Designing an antibody Fv against an Immunity protein 35 domain-containing protein

The target is an Immunity protein 35 domain-containing protein from Bacteroidota: MNKEELKQKLVELNIKSEFYSLDGESLPDRIVMSQNYDKWDVFYFDERGNRDGEKIFSSESVACNYVYDLLMRQKEIEKKYN

The starting Fv, with heavy and light chains each numbered sequentially: VH: QVQLQESGPGLVKPSETLSLTCTVSGFSLRNSIKHWVRQAPGKGLEWLGVIFYSGKTYYNTPFTSRLTISVDTSKNQFSLKLSSVTAADTAVYYCARETLISNYHWGQGTLVTVSS VL: EIVLTQSPDFQSVTPKEKVTITCRASQSVDDDLHWYQQKPDQSPKLLIKHATELVSGIPSRFSGSGSGTDFTLTINSLEAEDAATYYCQQDYTGPLTFGQGTKLEIK

Folding the sequences together gives this model.
Amino acid sequence: MNKEELKQKLVELNIKSEFYSLDGESLPDRIVMSQNYDKWDVFYFDERGNRDGEKIFSSESVACNYVYDLLMRQKEIEKKYN
Amino acid sequence: QVQLQESGPGLVKPSETLSLTCTVSGFSLRNSIKHWVRQAPGKGLEWLGVIFYSGKTYYNTPFTSRLTISVDTSKNQFSLKLSSVTAADTAVYYCARETLISNYHWGQGTLVTVSS
Amino acid sequence: EIVLTQSPDFQSVTPKEKVTITCRASQSVDDDLHWYQQKPDQSPKLLIKHATELVSGIPSRFSGSGSGTDFTLTINSLEAEDAATYYCQQDYTGPLTFGQGTKLEIK
């Protein structure tokens, strides 16, 4: 999927907008996707301002699928305890 | 720098309530899942329970009647209360947070001794 | 509840040797298996998450492998500072559980 499709899916699934930033804005405690020329960086921007768990993708589609999987784990996390 | 810091009495009498607070410095706990874990001296790690973003809690089976986990986001704190303690509850108690990417960050731990 | 069984319970090792520690789950945990290092009087430190993903800041001599029920932590060239107790942990389903621990000592 591309970034616009990802954004629509996250809204439809009611994923809190405070969990992610798809436009490269590095806000604390969010999964951030940032395009750097022909690469897509995905990381968690931690409370200290560090990029944690950073992965770099050469495909927008792969980066978007990765972000989707991270956020779906968070959406489903309470179900793990039932 | 992000830190988790446990605080509370190091000595608790049998039958009383053990009460601990985890203070997070740096940023908000809002986007973290909050856990409590303990370790009896010389023993392994025992997961106690969790409080989610929603405020919903889940407690490990042996503790369901005695454990309360709560959060105060305005103070960047979450807390543990364990009622009716015995010597078997003597342990180092850790708070931990789980981030959106499943990283676990742990406090330093605090020893609580249950003794008369 | 998912039981995690580590092997061995204890190992005395020589520096620069390759060390492997195994973790077996009583049922599949997919890749939701994590490895921790705990030194005396310290809190656990996350080394590997999701079975194989090296955590930022952890030395590359640590690696993890496996999925489902059988997992391995590998230290490719043991250093003296690696003397510690190692735990596997699953968060596939609650309650969260830990292995019993594997203590590594330096010969």

All structures and binding changes here come from a computational model, and none is measured.

Heavy L100, in CDR-H3, lies against target F19, I31, Y44 and Q74. What does L100D do?

Prediction: The modelled interface deteriorates sharply, and the starting design remains the current lead. The variant cannot be placed reliably on the target, probably because a charged carboxylate is costly to bury in this largely hydrophobic patch.

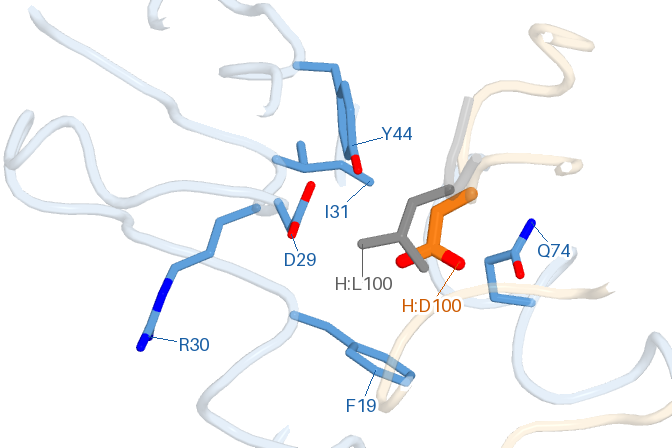
Heavy L100D laid onto the earlier pose near target F19, I31, Y44 and Q74, with the old side chain gray, the new one orange and target residues blue. Dashes in these pictures mark polar contacts in a single prediction; only those that persist from model to model count as bonds in the text.

Heavy S54 hydrogen-bonds to target E78, while light V55 has no stable contact. How do heavy S54D and light V55L fare together?

Prediction: Modelled binding hardly changes, and neither is kept. D54 puts a negative charge beside target E78, and heavy L100 loses some contacts. Heavy Y58 gains a hydrogen bond to that glutamate, which may compensate.

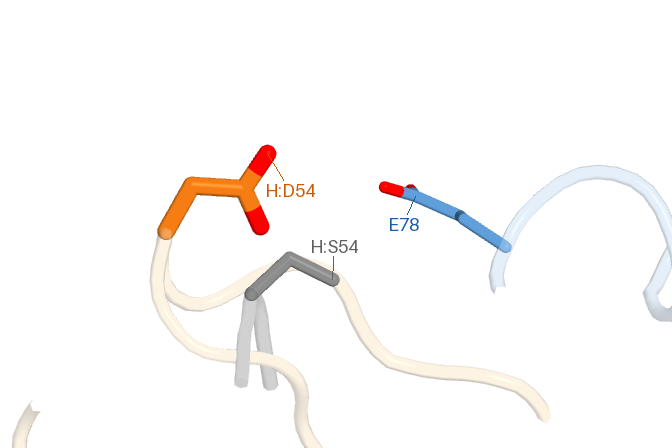
Heavy S54D beside target E78.

Heavy T99 rests on target Y44, and light G94 bonds backbone to backbone with target K80. What follows from heavy T99I with light G94W?

Prediction: The pair is expected to bind far more weakly and is dropped. No reliable pose emerges. Added bulk could be responsible, but neither substitution can be singled out.

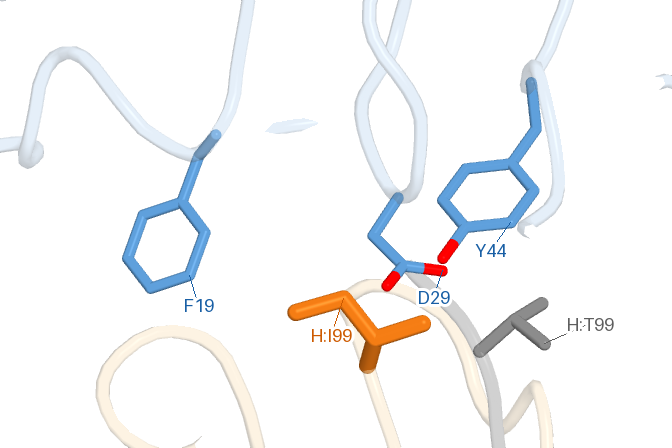
Heavy T99I near target F19, D29 and Y44.

Heavy R97 forms a salt bridge with target E47, as light D32 does with target R73 and K80. What if they become heavy R97V and light D32W?

Prediction: Computed binding is much weaker, so the current lead stands. V97 loses touch with the target, and W32 merely leans on target R73. Hydrophobic side chains apparently cannot make up for the charge pairs lost together.

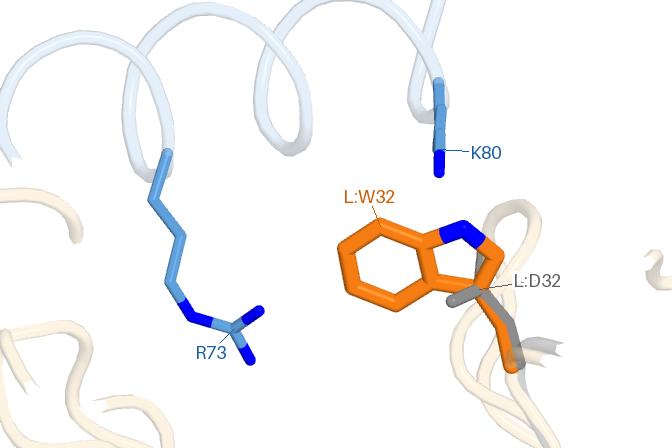
Light D32W near target R73 and K80, with the old binder laid onto the new pose.

Heavy L29 makes no lasting contact, while heavy E98 and S102 graze target I77 and Q74, respectively. What comes of L29I, E98L and S102G?

Prediction: The modelled interface improves, and this becomes the current lead. The new residues add no contacts themselves. Elsewhere, heavy R30 pairs with target E18 and heavy L100 reaches target R30, while heavy N31 loses contacts. The loops may settle differently, or removing a charge near target I77 may help, but the credit cannot be divided.

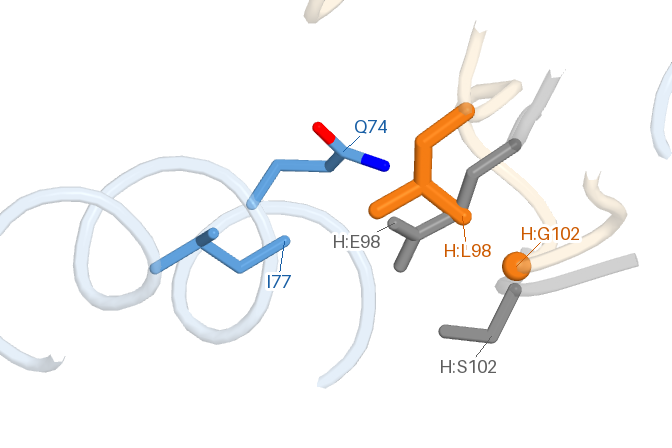
Heavy E98L and S102G near target Q74 and I77.

Light D32 now pairs with target K80 alone, and light S56 brushes target D52. Do light D32E and S56A make a difference?

Prediction: The modelled interface is about as good as before, and neither is retained. E32 keeps the salt bridge, suggesting that either acid can reach the flexible lysine. A56 stays marginal.

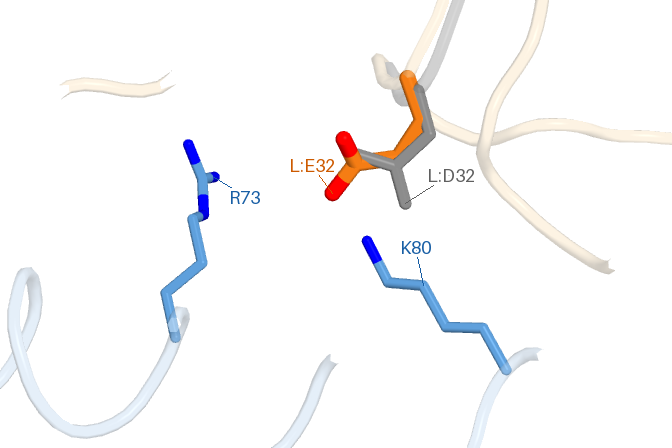
Light D32E near target R73 and K80.

Heavy R30 bonds to target K16 and E18, light G94 to the backbone of target K80, and light L96 touches target Y81. What happens with heavy R30K plus light G94W and L96V?

Prediction: This variant is predicted to bind far more weakly and is set aside. W94 meets target I77 and Y81, but K30 and V96 make no steady contact, and heavy W47 and V50 lose that tyrosine. The tryptophan may disrupt the pocket that the two chains form around it.

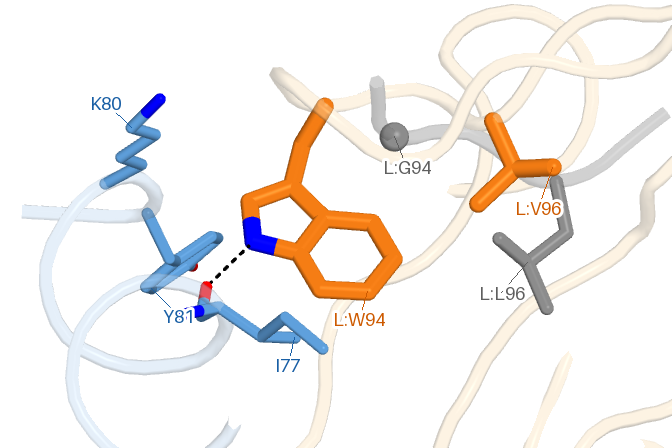
Light G94W and L96V with target I77, K80 and Y81.

Heavy L100 now contacts target F19, R30, I31, Y44 and Q74. How does L100Q compare?

Prediction: The modelled interface deteriorates, so leucine stays. Glutamine keeps target F19, I31 and Y44 but loses R30 and Q74. Together with the aspartate round, this suggests a hydrophobic site that penalizes polarity, and a negative charge still more.

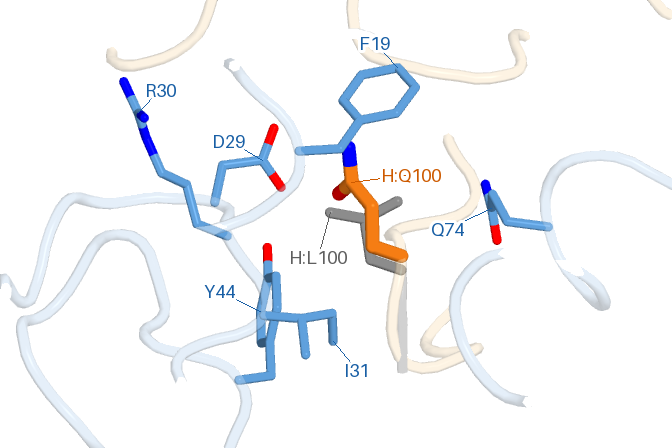
Heavy L100Q among target F19, R30, I31, Y44 and Q74.

Heavy K56 lies against target E78, heavy R97 now pairs with target D29, and light H50 skims target R73. Where do heavy K56Y, heavy R97N and light H50T take the design?

Prediction: Weaker binding is expected, and all three are discarded. Y56 adds packing and a hydrogen bond with target Y81, and T50 remains peripheral. N97 loses its salt bridge, as does heavy R30, and these losses plausibly outweigh the aromatic contact.

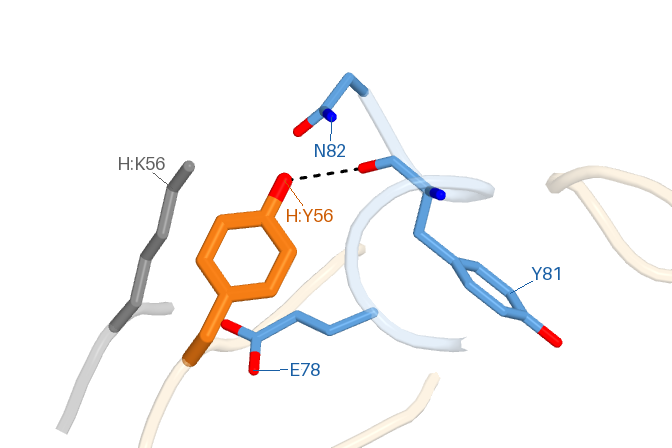
Heavy K56Y near target E78, Y81 and N82.

Light Y92 only just reaches target K80. What does Y92W change?

Prediction: Computed binding holds level, and the current lead is unchanged. Tryptophan makes the same glancing contact, so its larger ring seems to go unused.

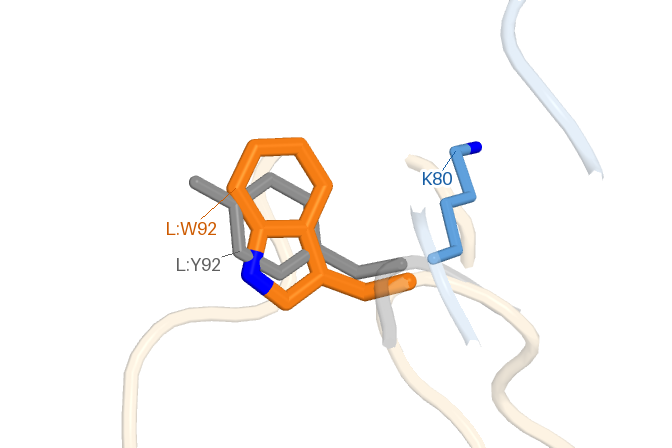
Light Y92W beside target K80.

Heavy F27 sits against target D29 and E47, heavy R30 bonds to target K16 and E18, and heavy R97 pairs with target D29. What is the effect of F27Y, R30L and R97W?

Prediction: The modelled interface deteriorates greatly, and none is kept. Y27 shifts to target Y44, L30 and W97 find no stable partner, and heavy I101 loses target Y44 and L70. Removing positive charges facing acidic residues is a likely contributor.

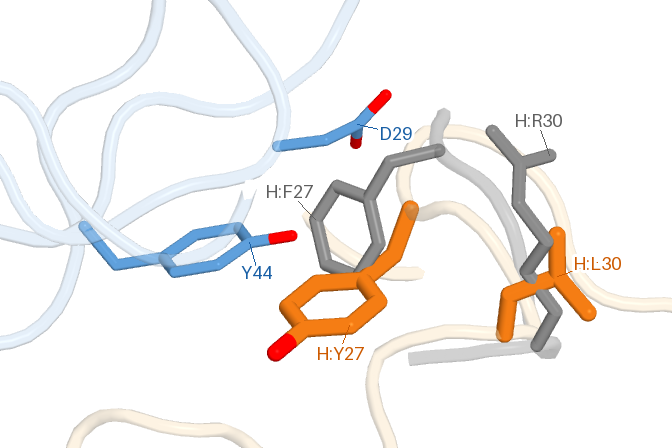
Heavy F27Y and R30L with target D29 and Y44, the old binder laid onto the new pose.

Consider light Y92 again, at the fringe of target K80. What about Y92I?

Prediction: There is no real change in modelled binding, and tyrosine stays. Isoleucine also just grazes the lysine, so this side chain probably contributes little.

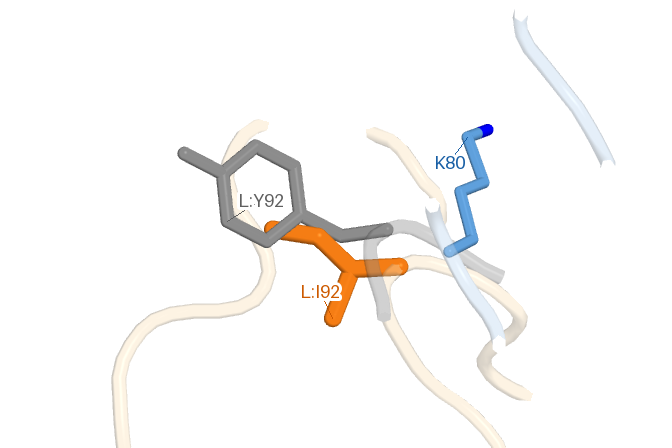
Light Y92I beside target K80.

Heavy S54 still hydrogen-bonds to target E78. How does S54M fare?

Prediction: The variant is expected to bind about equally well and is not adopted. Methionine makes no steady contact, but heavy Y58 again engages target E78, perhaps standing in for the serine.

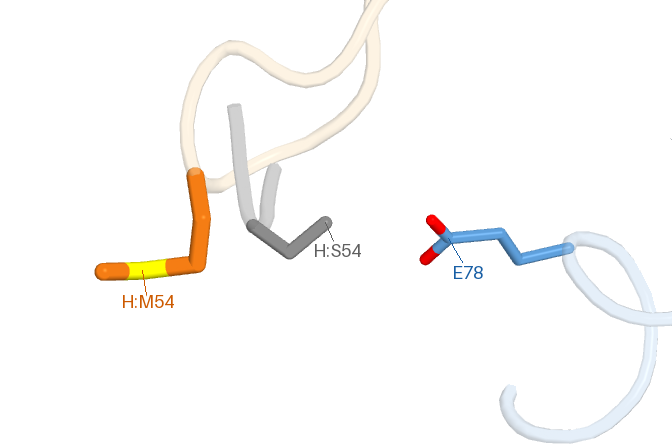
Heavy S54M near target E78.

Heavy Y53 touches target K16 and F19, and light L96 touches target Y81. What do heavy Y53F and light L96I bring?

Prediction: The modelled interface holds steady, leaving the current lead in place. F53 keeps target F19 though not K16, and I96 keeps target Y81. These conservative substitutions seem to preserve enough packing.

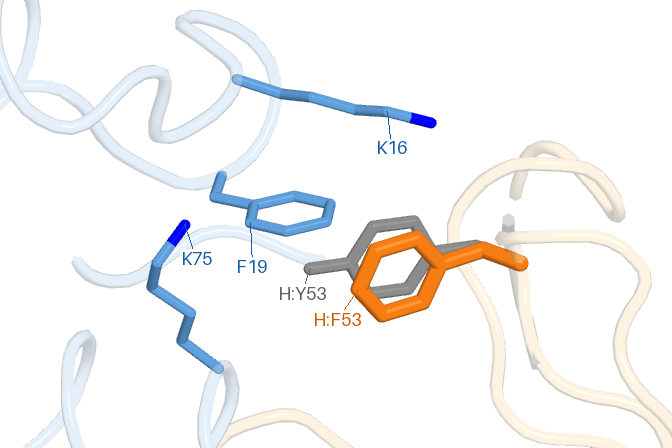
Heavy Y53F near target K16, F19 and K75.

Heavy R30 pairs with target E18 and bonds through its backbone to target K16, while light D32 pairs with target K80. What results from heavy R30K and light D32S?

Prediction: Expected binding is much the same, and neither is carried forward. K30 preserves the bridge to target E18, whereas S32 scarcely reaches target K80. The light-chain salt bridge thus looks dispensable, and R30K alone seems unlikely to explain the earlier loss with light G94W and L96V.

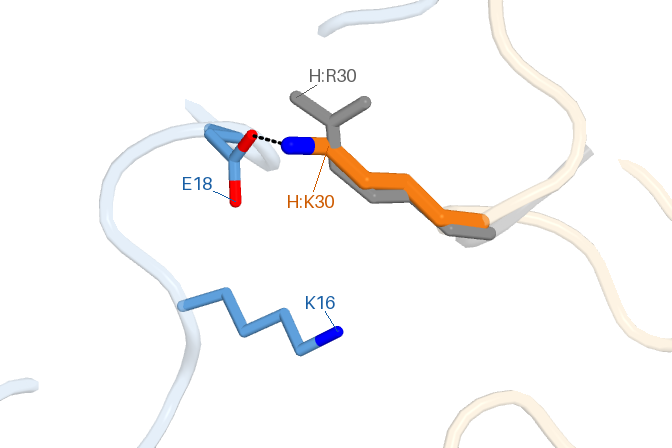
Heavy R30K near target K16 and E18.

Heavy Y53 rests on target K16 and F19, and heavy T57 has no stable contact. How does the design respond to Y53P with T57A?

Prediction: It is predicted to bind more tightly and becomes the current lead. P53 only brushes target K16, and A57 stays out of contact, but heavy N31 gains a hydrogen bond to target E18, and heavy Y58 one to target E78. Proline may reshape CDR-H2 favorably, though this round does not isolate it.

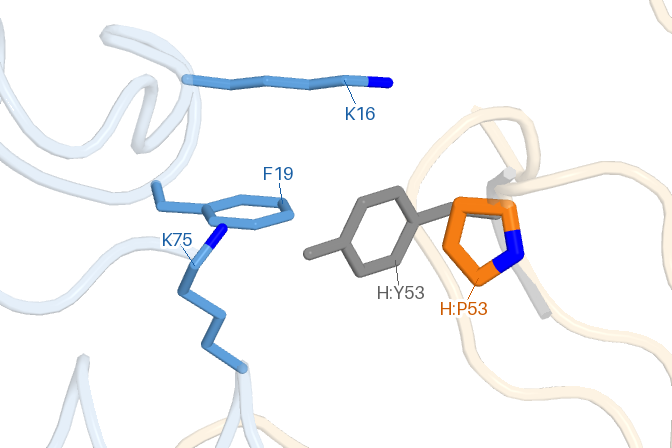
Heavy Y53P near target K16, F19 and K75.

Heavy N103, in CDR-H3, hydrogen-bonds to target D52. What does N103T do?

Prediction: The modelled interface improves, making this the current lead. Threonine bonds to the same aspartate, so the contacts do not explain the gain. Its branched, less flexible side chain might steady the loop.

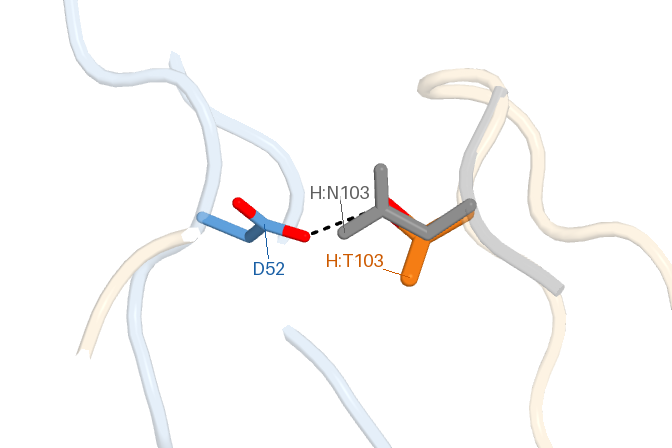
Heavy N103T beside target D52.

The best design carries heavy L29I, Y53P, T57A, E98L, S102G and N103T, and is predicted to bind far more tightly than the start: VH: QVQLQESGPGLVKPSETLSLTCTVSGFSIRNSIKHWVRQAPGKGLEWLGVIFPSGKAYYNTPFTSRLTISVDTSKNQFSLKLSSVTAADTAVYYCARLTLIGTYHWGQGTLVTVSS VL: EIVLTQSPDFQSVTPKEKVTITCRASQSVDDDLHWYQQKPDQSPKLLIKHATELVSGIPSRFSGSGSGTDFTLTINSLEAEDAATYYCQQDYTGPLTFGQGTKLEIK

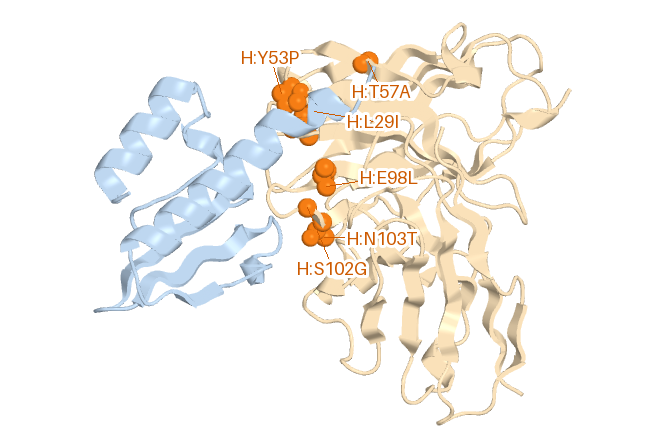
The final complex, with the target pale blue, the binder pale orange and side chains that differ from the start as orange spheres.

What, then, does this target want? The predictions favor a hydrophobic CDR-H3 tip, with heavy L100 against target F19, I31 and Y44, and heavy I101 against target Y44 and L70. They also favor enclosing target Y81 with the aromatic and aliphatic side chains of heavy W47, V50, F52 and Y58 and light L96, while the small light G94 bonds to the backbone of target K80.

Around these patches, the target's acids suit positive or hydrogen-bonding partners: heavy R97 for target D29 and E47, heavy N31 for target E18, and threonine at heavy 103 for target D52. The retained substitutions add no direct contacts of their own, which suggests that loop shape matters too. Heavy 54 and light 92 tolerate the replacements tried.

The clearest thing to avoid is a polar or acidic residue at heavy 100. Replacing heavy R97 or putting tryptophan at light 94 also accompanies weaker predicted binding every time, although neither is tested alone.